Designing a minibinder for a TM6 nucleotidyltransferase domain protein

A phenylalanine on one of the target's helices is the landmark of this site, with binder side chains gathered around its ring. Nearby lie an isoleucine, a tyrosine and a short strand, flanked by an arginine and a glutamate. The target is a nucleotidyltransferase domain protein from candidate division TM6 bacterium GW2011_GWF2_38_10, and the sequence may be just one domain of it.

Target: MISQETINEAIKRLVKAYNPLQIYLYGDYAWGIPHEESSLDLLIVIEASHERIIKRGYLAFEALLGLHIPKNVVVFTKEEFNTFAQDPQSNTYEIKTKGKVLYARD

Starting design, a 94-residue minibinder: STFGEDNPVTEEDLEELKEKFEELKALVEEAEREEALPDDDIEQFLEALDDLEYRLEKVREAMDAGELDVANYLANKVPFLVSNVKFIFMILLN

The predicted pose of the binder on its target:
Amino acid sequence: MISQETINEAIKRLVKAYNPLQIYLYGDYAWGIPHEESSLDLLIVIEASHERIIKRGYLAFEALLGLHIPKNVVVFTKEEFNTFAQDPQSNTYEIKTKGKVLYARD
Amino acid sequence: STFGEDNPVTEEDLEELKEKFEELKALVEEAEREEALPDDDIEQFLEALDDLEYRLEKVREAMDAGELDVANYLANKVPFLVSNVKFIFMILLN
């Protein structure tokens, strides 16, 4: 199981790496029942990006190096997040409404 | 699973990584055949699949060369990237 201390460290590193607007926790640690194999599932919202959406998560792997945790990190711009969250049946809508905000700028 | 000095990547682990890659590839190829996504999106996913395949070849090469720390690092990166690409694929599909 991933400890709260490790989650806090992961968020600190990701804030440094991405300078995000928000970070959402989803999946087992947010609304499920976490177990030993459960991943830390994070959606990061940033202001803007010059990178293709598919490549933005690569930096997260490097930022979290050494924590030895199963993880998923997806990075959207604010515009992408808001657009994808419009469909109530979408994964992004579920994250926005049921996820836990672990970090918010301001 | 995290590969390291105490749990180095094995042939069986590499085969499991390849299976996850092939599952993602099958999803993208089905979307291509059914024209379920715009051509530009399909092209981006095909590029991501090429990158992942190249990374799997690098894991194999590192293992064959006895570079276990490199093999472990590269092998840890693959499931993270596969999961990232798959999540974006599912969002764009729906």

Every structure and binding verdict here comes from computation, with no experiment behind it.

At the start, the binder's third helix runs past target F61 and along the strand from K71 to F76. Its second helix meets target R52, I54 and Y58, and its opening loop reaches target H68. Each variant is built on, and compared with, the baseline, meaning the best design so far.

Q: What does N84→M do in the binder's third helix?

A: The predicted effect is negative. The asparagine only grazes target I54, G57, V73 and V74, whereas methionine settles against G57 and Y58. Closer contact brings no benefit, which suggests that this spot suits a compact polar side chain better than a long nonpolar one.

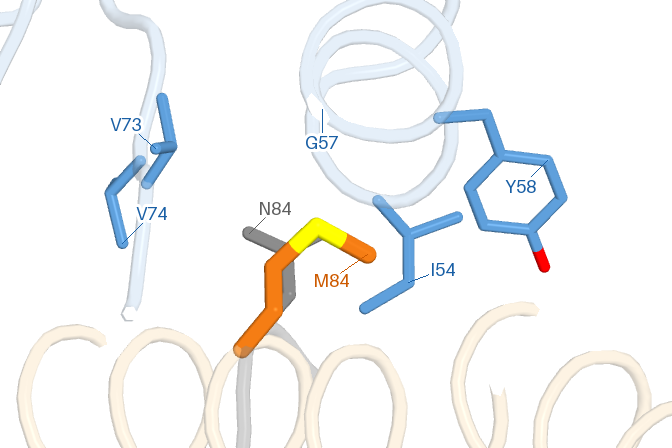
Binder N84→M near target I54, G57, Y58, V73 and V74, with the old side chain gray, the new one orange and target residues blue. Dashes in these pictures mark polar contacts in a single prediction; the discussion ignores those that don't recur across predictions.

Q: How does D51→L, in the second helix, fare?

A: The variant is predicted to bind more weakly. The aspartate forms a hydrogen bond with target Y58. Leucine has no polar group to replace it and finds no lasting contact of its own, a likely reason for the loss.

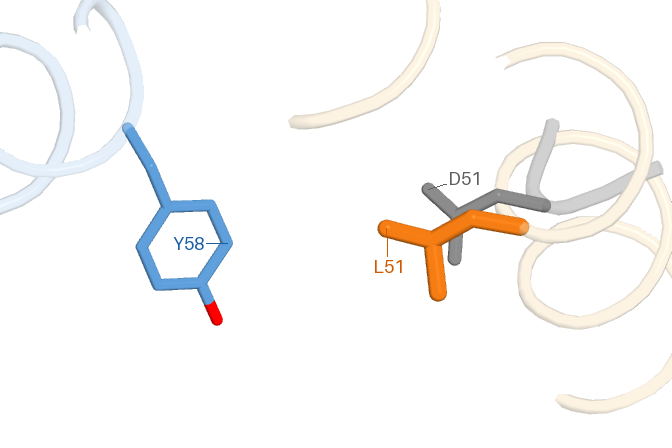
Binder D51→L beside target Y58.

Q: What if E47→Y in the second helix comes with F80→N in the third?

A: This variant is far less likely to bind, by the model. In the baseline, binder E47 forms a salt bridge with target R52, and binder F80 lies across target G57, A60, F61, K71 and V73. The variant cannot be placed reliably on the target. Giving up both a charge pair and a broad ring plausibly explains this, but the blame cannot be divided.

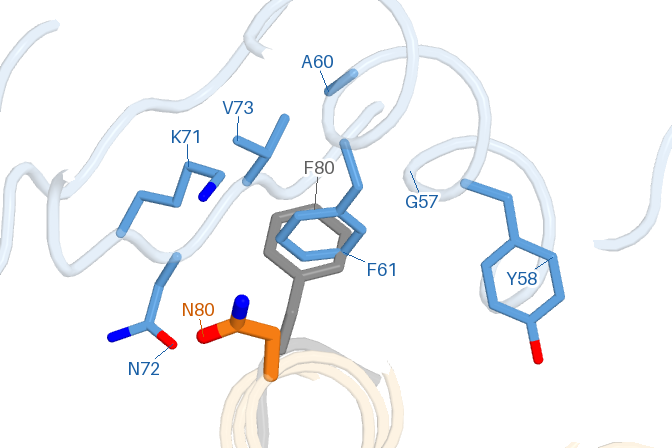
Binder F80→N among target G57, A60, F61, K71 and V73.

Q: What comes of F80→Y together with I88→V, both in the third helix?

A: The predicted effect is strongly positive, and this variant becomes the baseline. Tyrosine keeps the ring against target G57, F61 and K71, gives up A60 and V73, and adds a hydrogen bond to the backbone of G57. Because glycine has no side chain, its backbone is often easy to reach. The smaller valine holds target I54 and V74 but lets go of I53.

Elsewhere, binder V85 gains target Y58, binder L92 gains target F76, and binder F87 trades target V74 for D41. The new hydrogen bond and a reseated helix may both contribute, and neither substitution can take the credit alone.

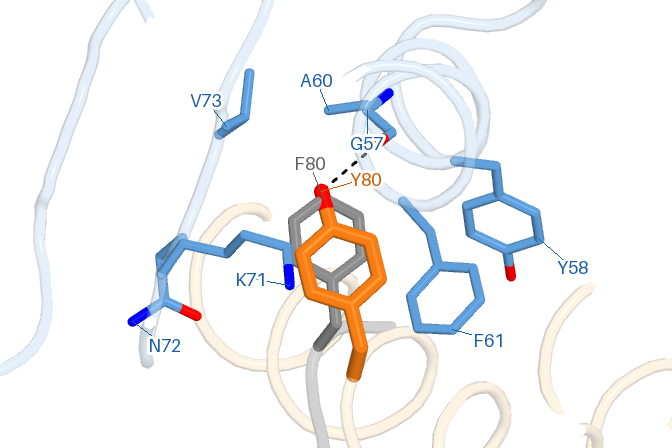
Binder F80→Y among target G57, A60, F61, K71 and V73.

Q: What is the effect of F45→I in the second helix?

A: It is predicted to be harmful. Phenylalanine rests on target I54, which isoleucine hardly reaches. Binder Q44 and A48 gain contacts with I54, but the third helix loses contacts with target Y58, D41 and N91. The ring may help set how both helices sit.

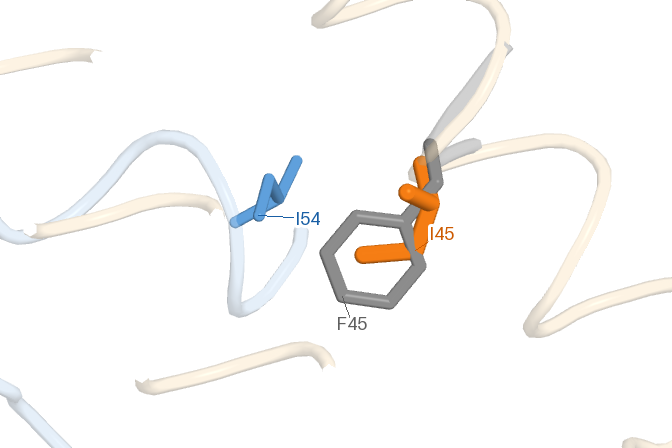
Binder F45→I beside target I54.

Q: And Q44→R, one position earlier?

A: Binding is predicted to be much weaker. Glutamine lies against target R52 and I54, while arginine merely brushes I54, and binder L92 loses target F76. Repulsion between the new positive charge and target R52 is one possible cause, along with the loss of glutamine's fit.

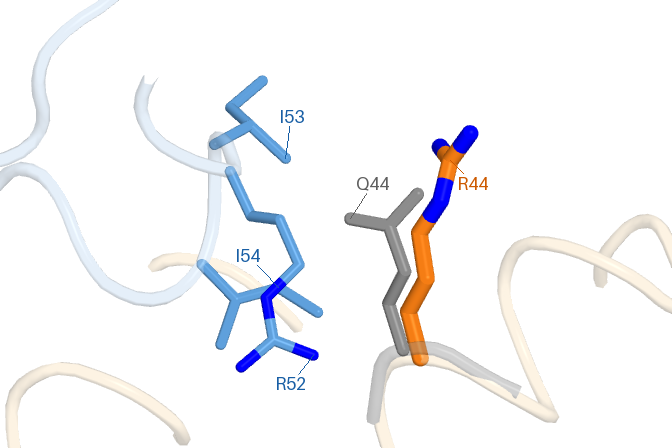
Binder Q44→R near target R52, I53 and I54.

Q: What happens with Q44→E plus N76→W in the third helix?

A: The pair is predicted to be very harmful. Glutamate stays against target R52 but leaves I54. Tryptophan keeps the asparagine's contact with target F61 and adds L65, yet binder Y73 loses target F61 and E62, and binder N84 loses a hydrogen bond to the target V73 backbone. The bulky ring may displace its neighbors, though either substitution could be responsible. Both replacements of Q44 loosen its contact with target I54, so charge may not be the whole story.

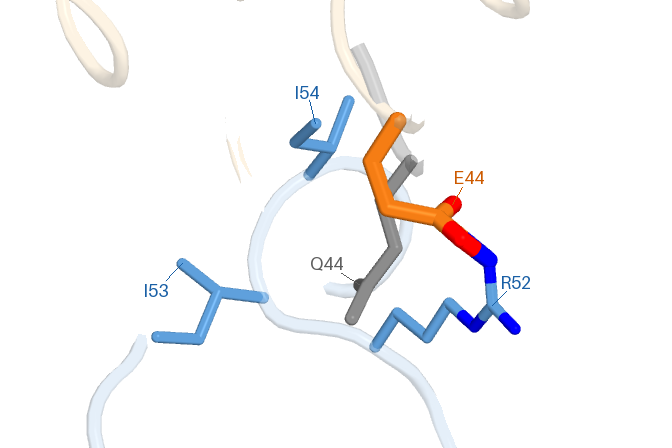
Binder Q44→E near target R52, I53 and I54.

Q: What does T2→N do in the binder's opening loop?

A: The variant is predicted to bind more tightly and becomes the baseline. Threonine only skims target H68, whereas asparagine lies against it and forms a hydrogen bond. Its amide extends farther than threonine's hydroxyl, which probably brings the histidine ring within reach.

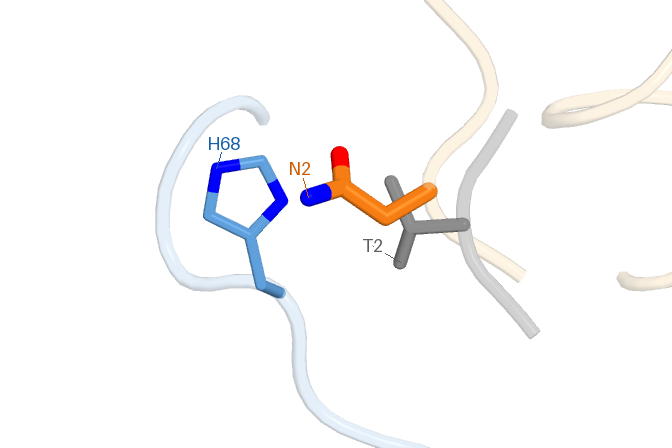
Binder T2→N beside target H68.

Q: How does N84→M fare on this baseline?

A: Again the predicted effect is negative. Here the asparagine hydrogen-bonds to the backbone of target V73, and methionine exchanges that for contact with G57 and Y58. Binder D51 gains a hydrogen bond to target Y58, but binder V85 loses that tyrosine and binder I91 loses target N91. Methionine was also unfavorable before the V73 bond appeared, so its bulk may matter as well as its lack of polarity.

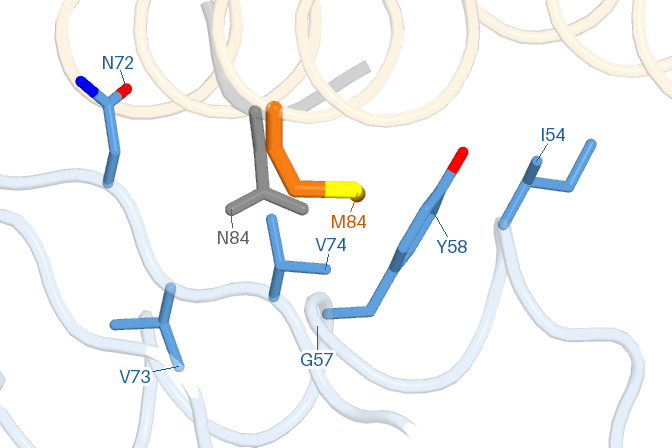
Binder N84→M near target G57, Y58, N72 and V73.

Q: What follows from L52→M in the binder's second helix?

A: By the model, the variant is much less likely to bind. Leucine and methionine each make only glancing contact with target Y58, so the contacts do not explain the result.

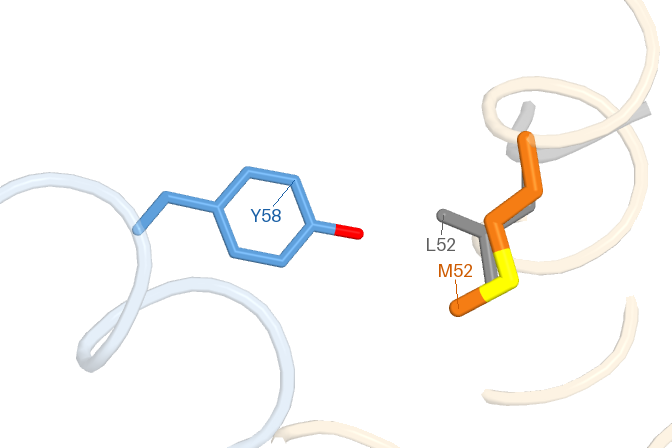
Binder L52→M near target Y58.

Q: What about A48→V, a turn earlier on that helix?

A: The predicted effect is strongly negative. Alanine scarcely meets target I54, while valine presses against I54 and K55. There may be room here for little more than a methyl group, and valine's branched side chain is also generally less comfortable in a helix.

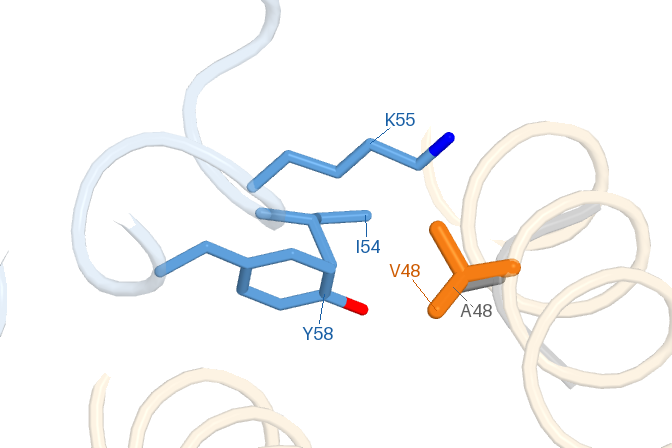
Binder A48→V near target I54, K55 and Y58.

Q: How does the binder respond to F45→L?

A: It is predicted to bind far more weakly. Leucine keeps the contact with target I54, and binder A48 gains one there. However, binder N76, V85 and F87 lose target F61, Y58 and D41, respectively. As with isoleucine, removing the ring costs contacts along the third helix, supporting the idea that F45 helps position it.

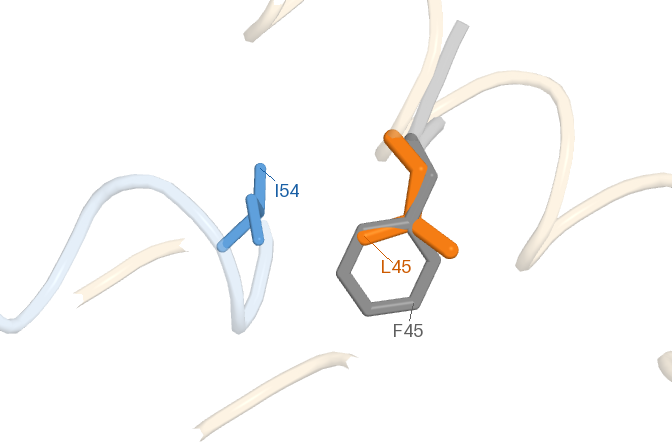
Binder F45→L beside target I54.

Q: What does V88→D do in the third helix?

A: This substitution is predicted to be severely harmful. Valine nestles against target I54 and V74, and with aspartate the model finds no dependable arrangement of the complex. Burying a charge against nonpolar side chains strips away its water without offering a partner, which is the likely cost.

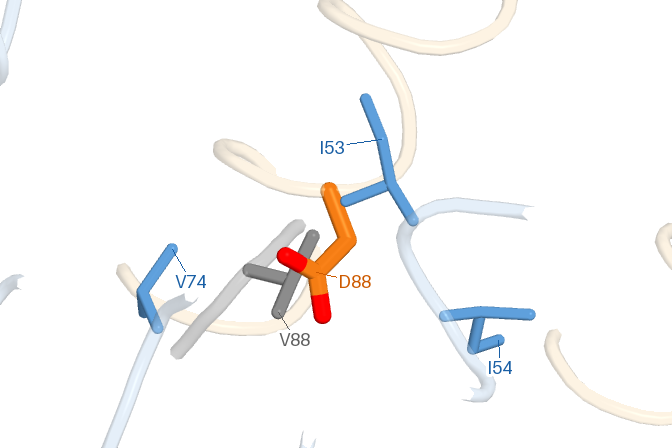
Binder V88→D near target I53, I54 and V74.

Q: What is the result of V85→T with M90→A, on the same helix?

A: The pair is predicted to be harmless but offers no clear gain, so the baseline stays. Threonine loosens the valine's contact with target I54 and Y58. Binder position 90 keeps its hydrogen bond to target N91, a backbone interaction that alanine can also support. Binder N84 gains a backbone hydrogen bond with target N72, so small losses and gains may cancel.

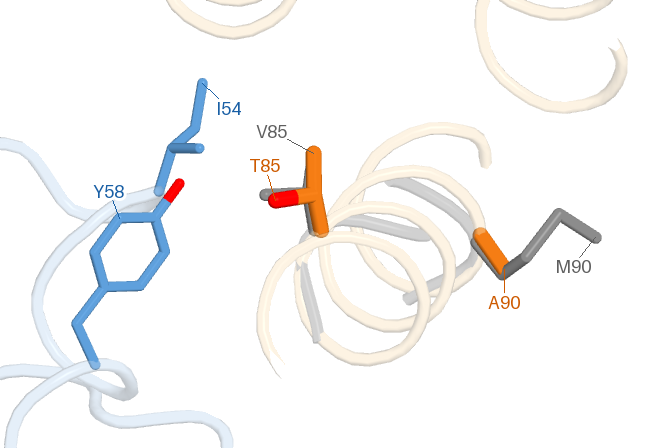
The binder variant with V85→T and M90→A, shown near target I54 and Y58.

Q: What happens with K77→R in the third helix?

A: Predicted binding is much weaker. Arginine preserves both the lysine's contact with target F61 and its salt bridge to E62. Although binder A48 gains target I54, binder Y73 and N76 lose target F61, and binder N2 loses its hydrogen bond to target H68. Arginine's broader tip may disturb this crowded patch despite carrying the same charge.

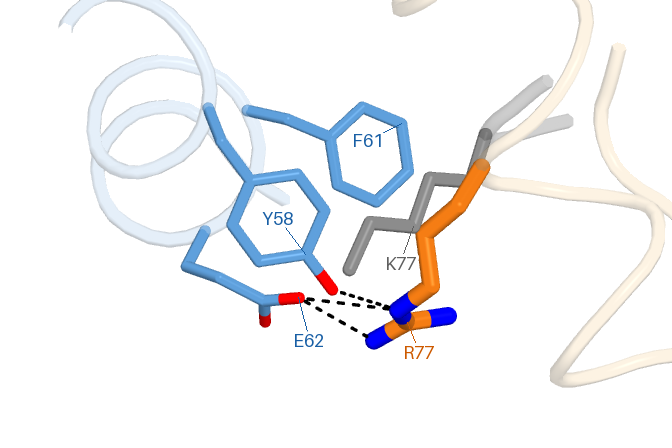
Binder K77→R near target Y58, F61 and E62.

Q: What does P79→A do within the third helix?

A: It is predicted to be helpful, and the variant becomes the baseline. Neither residue has a persistent contact with the target, but binder N84 gains a backbone hydrogen bond with target N72. Proline interrupts a helix's hydrogen bonding and alanine supports it, so the benefit may come indirectly from a more regular helix.

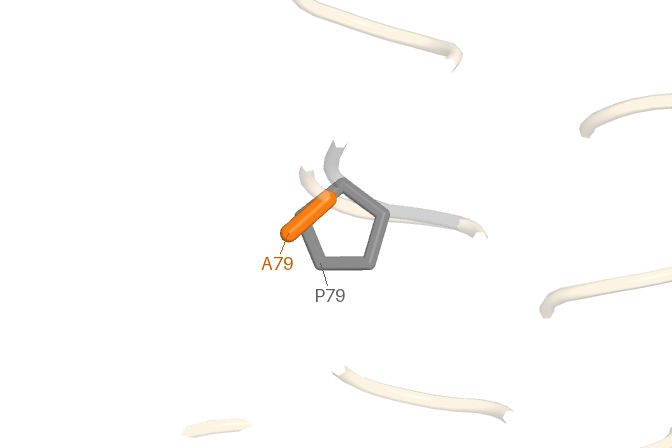
Binder P79→A, with no target residue close enough to be drawn.

Q: How does N94→S, in the binder's C-terminal loop, fare?

A: The predicted effect is about neutral, and the baseline keeps its asparagine. Serine retains the contact with target S90 and also reaches N91, hydrogen-bonding to its backbone. Meanwhile, the salt bridge with target R52 passes from binder E47 to D40. An extra bond at a probably mobile chain end may be worth little.

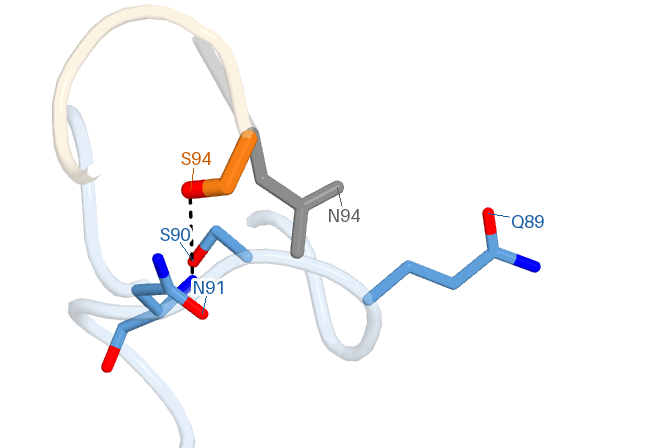
Binder N94→S near target Q89, S90 and N91.

The best design overall carries T2→N, P79→A, F80→Y and I88→V. It is predicted to bind far more tightly than the starting design, and its interface is modelled with confidence.

Final design: SNFGEDNPVTEEDLEELKEKFEELKALVEEAEREEALPDDDIEQFLEALDDLEYRLEKVREAMDAGELDVANYLANKVAYLVSNVKFVFMILLN

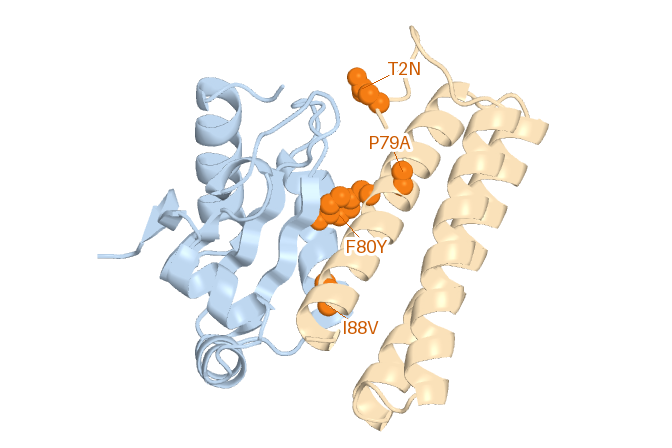
The whole final complex, with the target pale blue, the binder pale orange and side chains that differ from the start as orange spheres.

What this target wants, as the predictions have it, is a helix that combines nonpolar contact with hydrogen bonds to the target's backbone. They favor binder Y80 against target G57 and F61, together with the small nonpolar V88 against target I54 and V74. Between them, they prefer the compact polar N84, which bonds to the target's strand. Binder Y73, N76 and K77 surround target F61, with lysine the preferred partner for target E62. Binder L81, F87, I91 and L92 extend the nonpolar face, though they are never varied.

On the binder's second helix, the predictions favor neutral Q44, aromatic F45, small A48 and leucine at 52, with E47 supplying a salt bridge to target R52. Aspartate is preferred to leucine at 51, although its hydrogen bond is absent from the final complex. Elsewhere in the binder, they favor an amide at position 2 for target H68, and alanine over proline at 79.

The predictions argue against a negative charge at binder position 88, added bulk at 48 or 84, and removing the ring at 45. They also call for caution with conservative-looking swaps at 52 and 77, since a side chain can keep its own contacts while the design as a whole fares much worse.